Client: What is the target, and where does the binder sit?

Consultant: It is a PemK/MazF family toxin from a type II toxin-antitoxin system in an unclassified Paenibacillus. The site combines a helical stretch rich in aromatic and aliphatic side chains with neighbouring strands bordered by basic residues.

Client: Here is the target sequence: MPHPIFPTTPTPIKVENTDKGCVHWFNFSNLNMTDASTMDYVHPCIIIGKFRPKQNRVIISPITGVSNRLVENGKLKYPYHAALTVQDNSFLEKDSVVLLDQVFTIAKSDLCEEWFMGKVRNTQSIDQAIFYNFDLFESIHEAFNELLIQYKGEYSKRFSRK

And here is the starting minibinder, 90 residues long: GEEEIDKKFIKLAVLLKKPLAVLYEMFSDDSEEIEEKFEKETKEFVEEIKEIFSKEKAIKIIEEQAKEAKKKHNSIAKLLFQYLLDLLKS

This is the structural model for those sequences.
């Protein structure tokens, strides 16, 4: 998808264009990832929530075009994705998928009016995909407990000497 | 002895559940009260894990959990563990 050129003097983003469901072009190469380099490219992103409101930060996920890697028999392959149609979201060039297994925090000041694309008004499928991530809550807790058990032997040895 | 250690590990596991729940709420509720709760509960966890293991070991434990969350495509857990790492390293 062609993207606009980032303006030399970007217009500050309007507060209403930072709400959940707002879609923006974003340069993902600006994200500092600990274990991976983001490719130097611009992609649409959607605001899926707010994070640390006193810090003026939002949570985003990338949007990509529908492809055979993401869809099978007319349905999304993965429960942590959400579909966006051009029919419901005319600012999109094509039917798209929100990749909710990829989540980043950014400052609102990283956005600008020139790169604002539009707003998804019905975020129900996005909310359902986010809720699916929290249904893994117990599996995360179980994994943490298993890790603590691995360290328990070392801790017990030190503690028993007291 | 072993019962006291079990109590500490149970407390630590319970302290992790609190900020996970609040982080979910922050996706739909951006009040300052929710952020204050998140900050309080993450600090409580960080203080407890450092008391049990030391700072250096606590960092290693949370780094392992962040890697596991990424492998499982659990972006919410990854976000929390990265925040906890930042607190541990600050």
């Amino acid at each position: 998808m062609p993207h606009p050129i980032f303006p030399t003097t970007p217009t500050p983003i309007k507060v209403e264009n930072t709400d959940k469901g707002c879609v923006h072009w974003f340069n993902f190469s600006n994200l500092n990832m600990t274990d991976a380099s983001t490719m130097d490219y611009v992609h649409p992103c959607i605001i899926i929530g707010k994070f640390r409101p006193k810090q003026n930060r939002v949570i985003i996920s990338p949007i990509t075009g529908v492809s055979n890697r993401l869809v099978e028999n007319g349905k999304l392959k993965y429960p942590y994705h959400a579909a966006l149609t051009v029919q419901d979201n005319s600012f999109l060039e094509k039917d798209s998928v929100v990749l909710l297994d990829q989540v980043f925090t950014i400052a609102k000041s990283d956005l600008c009016e020139e790169w604002f694309m539009g707003k998804v008004r019905n975020t129900q499928s996005i909310d359902q995909a986010i809720f699916y991530n929290f249904d893994l809550f117990e599996s995360i807790h179980e994994a943490f407990n298993e890790l603590l058990i691995q360290y328990k032997g070392e801790y017990s040895k030190r503690f028993s000497r007291k | 002895g072993e019962e006291e250690i079990d109590k500490k590990f149970i407390k630590l596991a319970v302290l992790l559940k609190k900020p996970l729940a609040v982080l979910y709420e922050m996706f739909s509720d951006d009040s300052e009260e929710i952020e204050e709760k998140f900050e309080k509960e993450t600090k409580e966890f960080v203080e407890e894990i450092k008391e049990i293991f030391s700072k250096e070991k606590a960092i290693k434990i949370i780094e392992e959990q962040a890697k596991e969350a990424k492998k499982k495509h659990n972006s919410i857990a990854k976000l929390l563990f990265q925040y906890l790492l930042d607190l541990l390293k600050s």

How should I read the comparisons?

Consultant: All structures and changes in binding here come from computation, not experiment. Each mutant is built on the running best, initially the starting design, and compared with it. Mutations always refer to the binder.

Client: What happens with K17Y and H73M?

Consultant: Predicted binding is weaker. K17 lies against target F137 and H141 and forms a salt bridge with E138, while H73 touches target Y80 and hydrogen bonds to D101. Losing those polar partnerships may be the cost, but the mutant cannot be placed reliably, so its contacts are unknown.

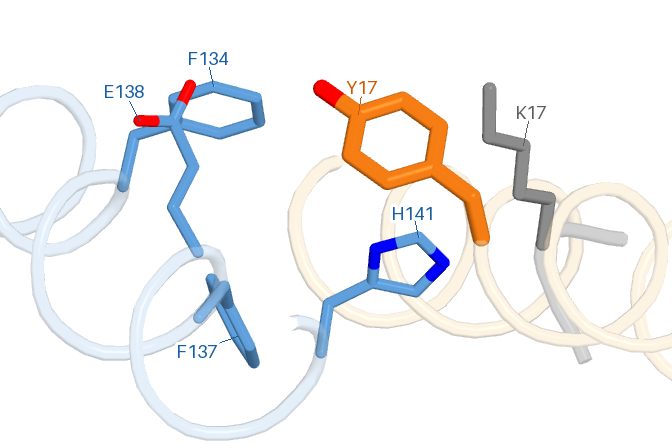
K17Y near target F134, F137, E138 and H141, with the old side chain gray, the new one orange and target residues blue. In every panel, a dashed line is a polar contact in that particular model; a bond that most other predictions lack is treated as absent in the text.

Client: What about L20M?

Consultant: Predicted binding is essentially unchanged, so leucine stays. L20 rests on target F137, and methionine also reaches I140. Either hydrophobic side chain seems to suit this patch.

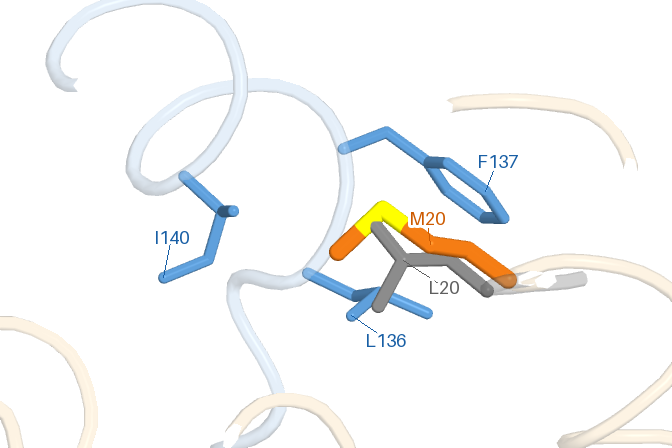
L20M beside target L136, F137 and I140.

Client: And F9V with K70H?

Consultant: The pair is predicted to make little difference and is not kept. Valine retains target L148 but gives up the ring's contacts with K152 and Y155. H70 meets target D35, where lysine has no steady partner. The effects could cancel, or both could be small.

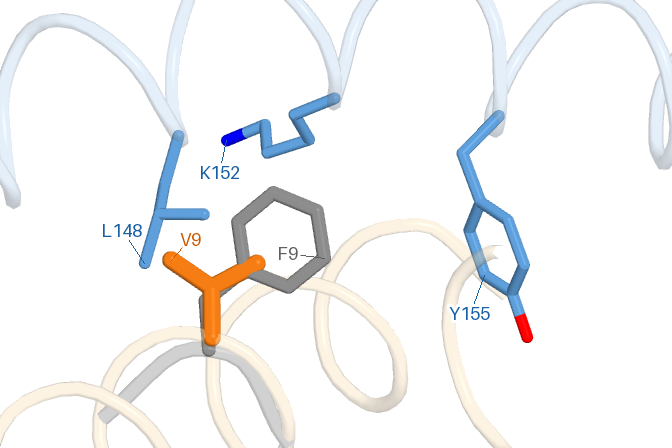
F9V with target L148, K152 and Y155.

Client: How do L23F and S28F fare?

Consultant: They are predicted to improve binding, and this mutant becomes the running best. F23 keeps leucine's contact with target F51 and adds F134. S28 has no stable contact, whereas F28 reaches target D127 and I130. Both rings plausibly bury more nonpolar surface, though neither can be credited alone.

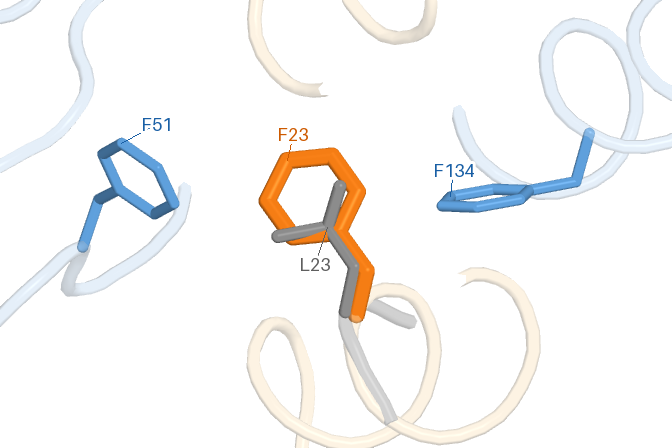
L23F with target F51 and F134.

Client: What does M26E do?

Consultant: It brings a predicted loss. Methionine lies against target F51, while glutamate gives that up for a hydrogen bond to the backbone of target R52. That bond probably does not repay uncovering the ring and drawing a charge out of water.

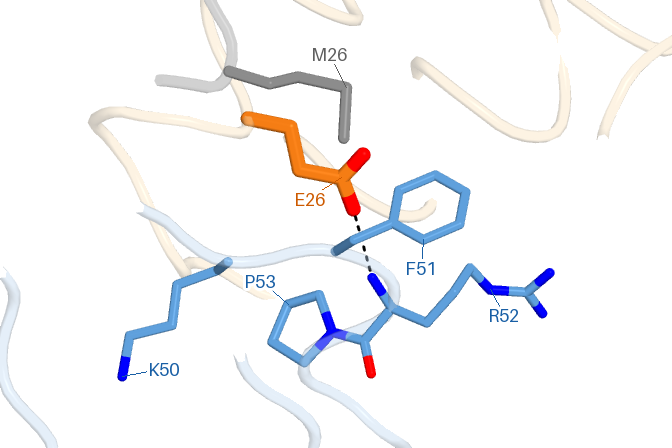
M26E near target K50, F51, R52 and P53.

Client: What about F53V together with S75N?

Consultant: Predicted binding is weaker. Binder F53 nestles against target L148 and Y151, and valine holds neither. S75 touches target D101, Q102 and V103, hydrogen bonding to the V103 backbone; asparagine keeps only D101 and bonds to its backbone instead. Lost hydrophobic contact, added bulk at position 75, or both could be responsible.

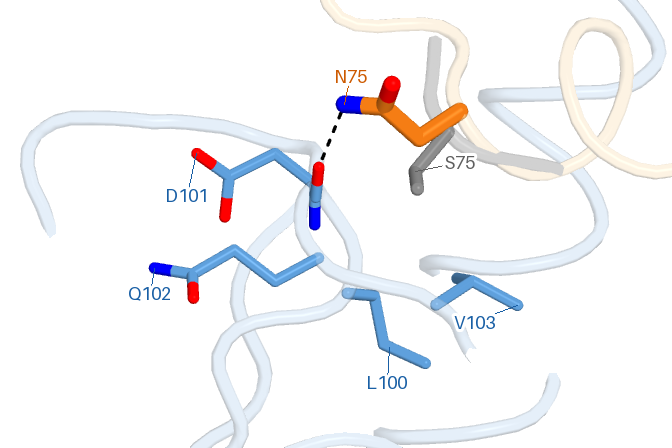
S75N beside target L100, D101, Q102 and V103.

Client: And L12F with E36Y?

Consultant: These are predicted to impair binding. L12 only grazes target L148, as E36 does target K54, but neither new ring finds a steady partner. E36Y also removes a negative charge near a basic patch, although its share of the effect is unclear.

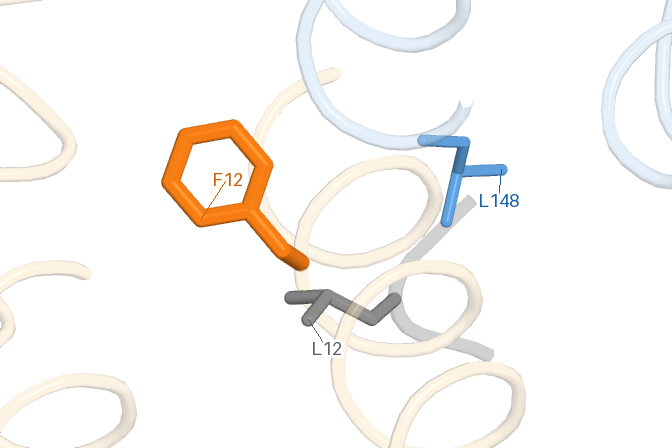
L12F near target L148.

Client: What comes of I5K and Y83I?

Consultant: The result is a predicted loss. I5 contacts target K152, Y155 and F159, while lysine settles on none of them. Y83 spans target F51 and R52, and isoleucine retains only F51. Both ends of the binder give up contact, so either may matter.

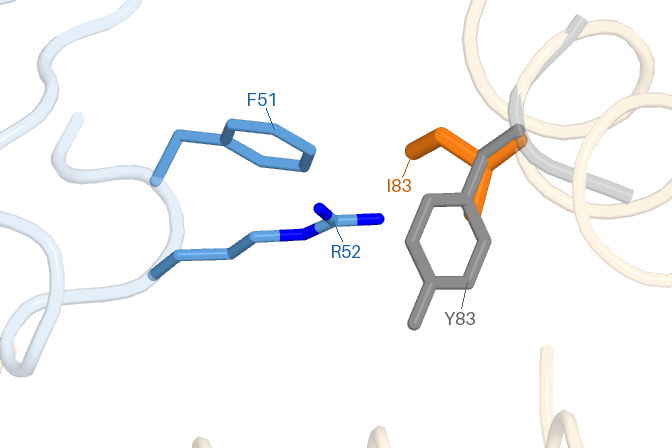
Y83I with target F51 and R52, the old binder superimposed on the new pose.

Client: How about S75G?

Consultant: Predicted binding is stronger, and G75 joins the running best. Serine's hydrogen bond to the target V103 backbone disappears, and glycine merely brushes target L100, D101, V103 and N133. The contacts do not explain the gain; perhaps removing the side chain lets the start of the binder's fourth helix settle more comfortably.

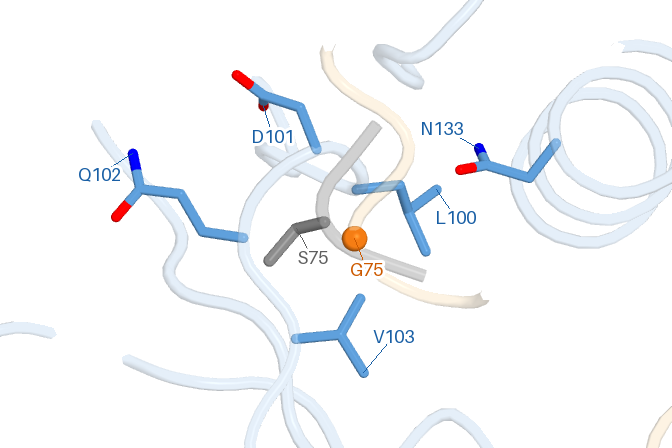
S75G among target L100, D101, Q102, V103 and N133.

Client: What do I5Y and P19A do?

Consultant: They give a predicted gain, and both carry forward. In the running best, I5 touches target Y151 and Y155; tyrosine instead meets Y155 and F159, a natural setting for an aromatic ring. Position 19 has no steady target contact either way, but replacing proline may stabilize the first helix by restoring a backbone hydrogen bond. Their contributions cannot be separated.

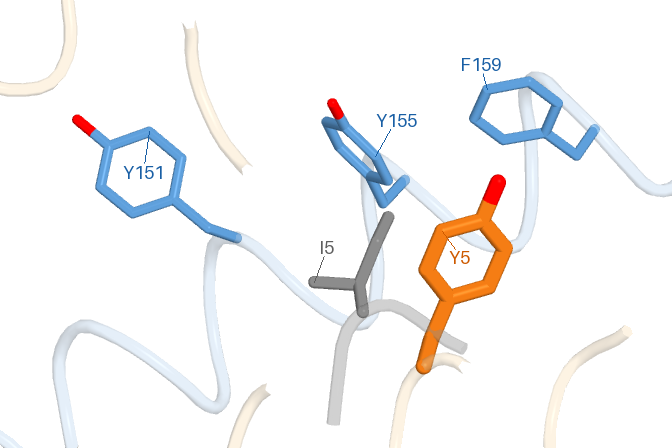
I5Y with target Y151, Y155 and F159.

Client: And Q65M?

Consultant: Predicted binding stays about level, so glutamine remains. Q65 touches target F144, and methionine adds I140, A143 and L147. The chemistry looks well matched, yet the broader contact brings no clear benefit, for no evident reason.

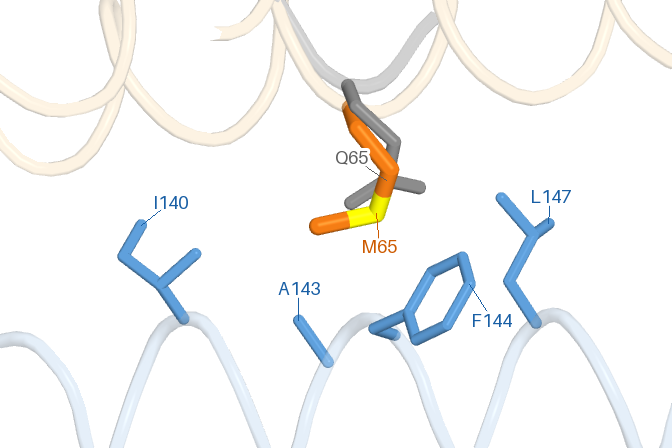
Q65M beside target I140, A143, F144 and L147.

Client: What does L12F do by itself?

Consultant: It is predicted to impair binding. Leucine now fits against target F144 and L148, and phenylalanine loses both. Binder F45 also loses target F144, and binder A13 its backbone hydrogen bond to target H141. This agrees with the earlier mutant containing L12F and suggests that the ring is too bulky or poorly shaped here.

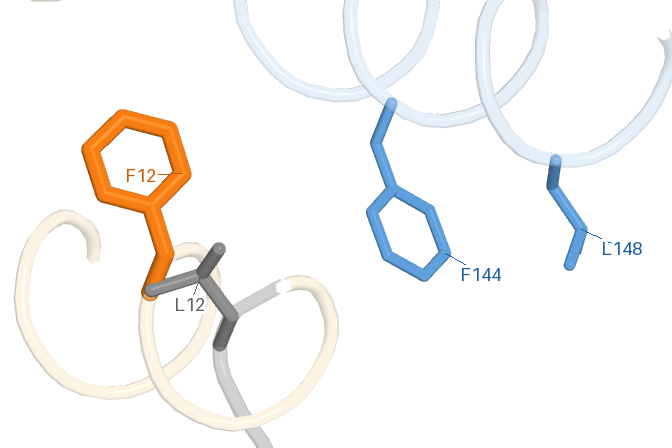
L12F with target F144 and L148.

Client: What about Y5E with K17F?

Consultant: Binding is predicted to be weaker. Glutamate keeps target Y155 but loses F159, while position 17 trades target H141 for F137. As with I5K, a charge at position 5 may suit the aromatic patch poorly, but in both mutants an accompanying mutation clouds that inference.

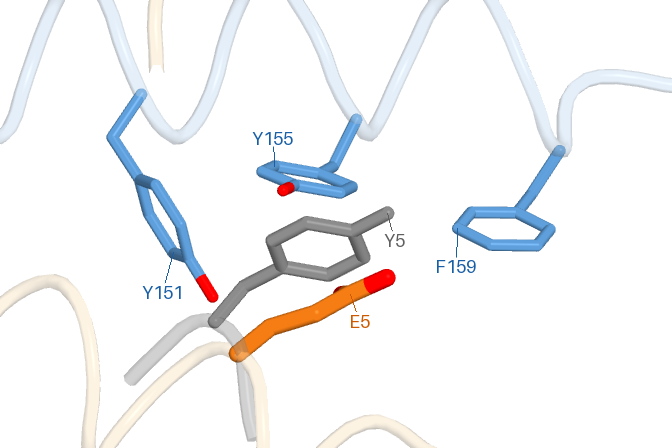
Y5E near target Y151, Y155 and F159.

Client: How does L79F fare?

Consultant: It produces a predicted loss. Leucine sits among target I59, V103, F104 and T105. Phenylalanine exchanges I59 for F51, and binder Y83 loses target R52. The branched leucine probably fits this surface better than a larger, flat ring.

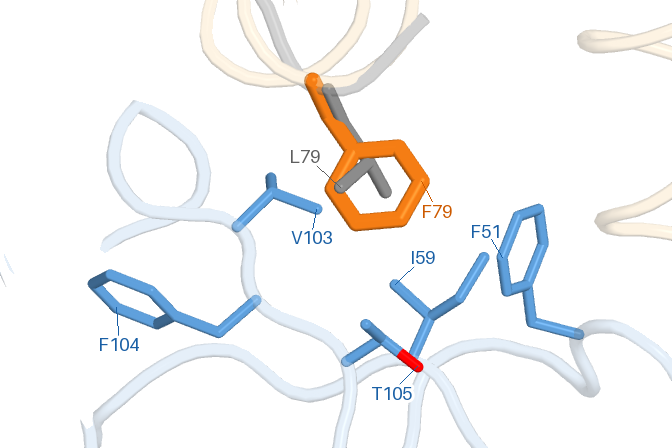
L79F among target F51, I59, V103, F104 and T105.

Client: And E35Q with I76V?

Consultant: There is no appreciable predicted change, and neither is kept. E35 runs along target R52, P53 and K54; glutamine keeps P53 and moves the hydrogen bond from the K54 backbone to that of R52. I76 touches target I130, N133 and F134, while valine touches N133 and F137. These conservative mutations seem tolerated together.

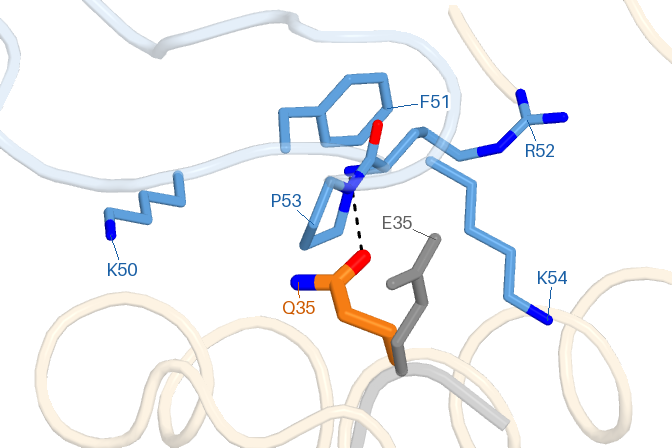
E35Q beside target K50, F51, R52, P53 and K54.

Client: What happens with L20Q and Q65P?

Consultant: Predicted binding weakens. L20 now contacts target F134 and F137, and the polar glutamine retains only F137. Q65 leans on target F144, whereas proline just skims I140 and F144. Proline may also distort the third helix, so either mutation could contribute.

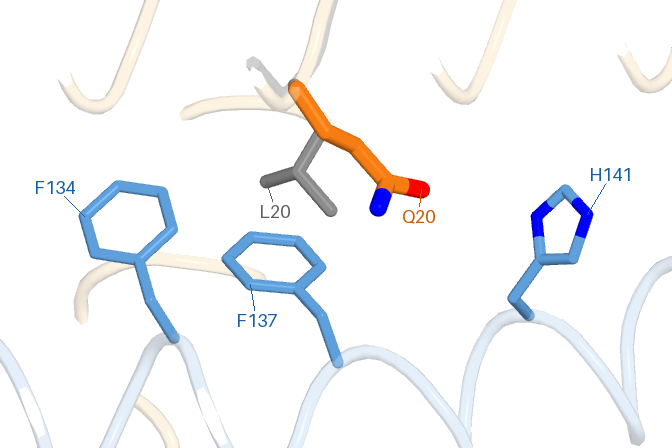
L20Q with target F134, F137 and H141.

Client: What about L16K?

Consultant: That mutation is predicted to impair binding. Lysine keeps leucine's contact with target F144 and hydrogen bonds to target H141, but binder A13 loses its backbone bond to that histidine. Trading one bond for another probably cannot offset placing a charge against a hydrophobic surface.

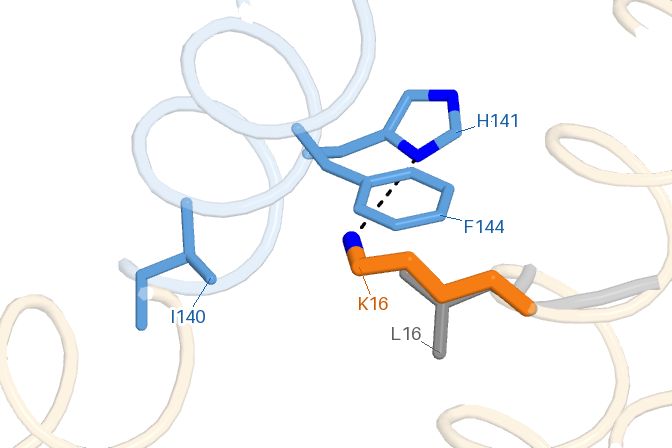
L16K near target I140, H141 and F144.

Client: And F53S with I76D?

Consultant: The predicted loss is large. Binder F53 covers target L148 and Y151, and I76 sits against target I130, N133 and F134. The mutant has no trustworthy modelled placement, so its contacts are unknown. A small polar residue and a charge plausibly undermine these separate hydrophobic anchors.

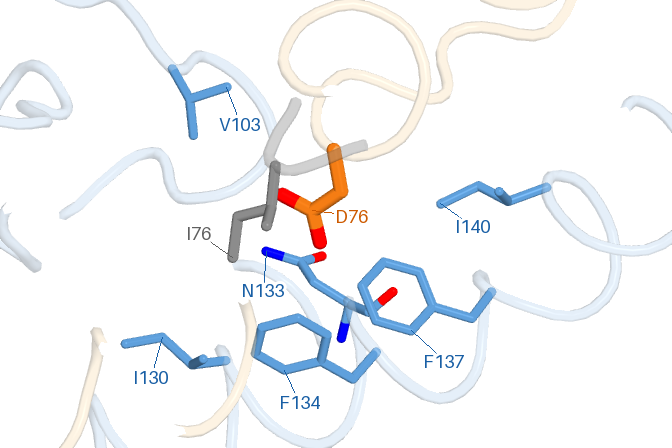
I76D with target V103, I130, N133, F134, F137 and I140.

Client: Which design is best overall?

Consultant: It is the one carrying I5Y, P19A, L23F, S28F and S75G. Its predicted binding is far stronger than that of the start, and its interface is modelled with confidence.

Its sequence is: GEEEYDKKFIKLAVLLKKALAVFYEMFFDDSEEIEEKFEKETKEFVEEIKEIFSKEKAIKIIEEQAKEAKKKHNGIAKLLFQYLLDLLKS

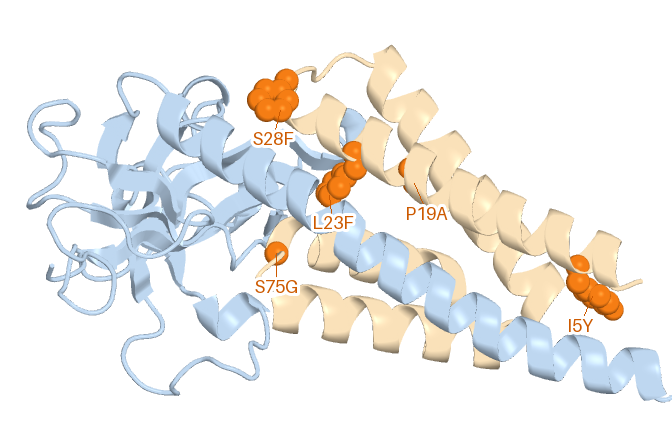
The whole final complex, with the target pale blue, the binder pale orange and side chains that differ from the start as orange spheres.

Client: So what does this target want from a binder?

Consultant: The predictions favor a broad hydrophobic face with well-matched shapes. Binder F23, Y24, F27 and F28 form an aromatic cluster over target F51, I59, I130, F131 and F134, with M26 and Y83 also covering F51. Along the target's helical stretch, binder Y5 meets Y155 and F159, and binder F53 meets L148 and Y151. Leucine is favored at binder positions 12, 16 and 79, while 20 accepts leucine or methionine and 76 appears to accept isoleucine or valine.

They also favor glycine over serine at 75, and possibly alanine over proline at 19. At the rim, binder D6, D30, E36 and E39 pair with target K152, K50, K54 and R52 respectively, though no mutant isolates their value.

The predictions argue against phenylalanine at 12 or 79, lysine at 16 and glutamate at 26. Less certainly, because the evidence comes from paired mutations, they discourage charges at 5 or 76, small side chains at 53 and proline at 65. An extra contact or hydrogen bond does not by itself ensure stronger predicted binding.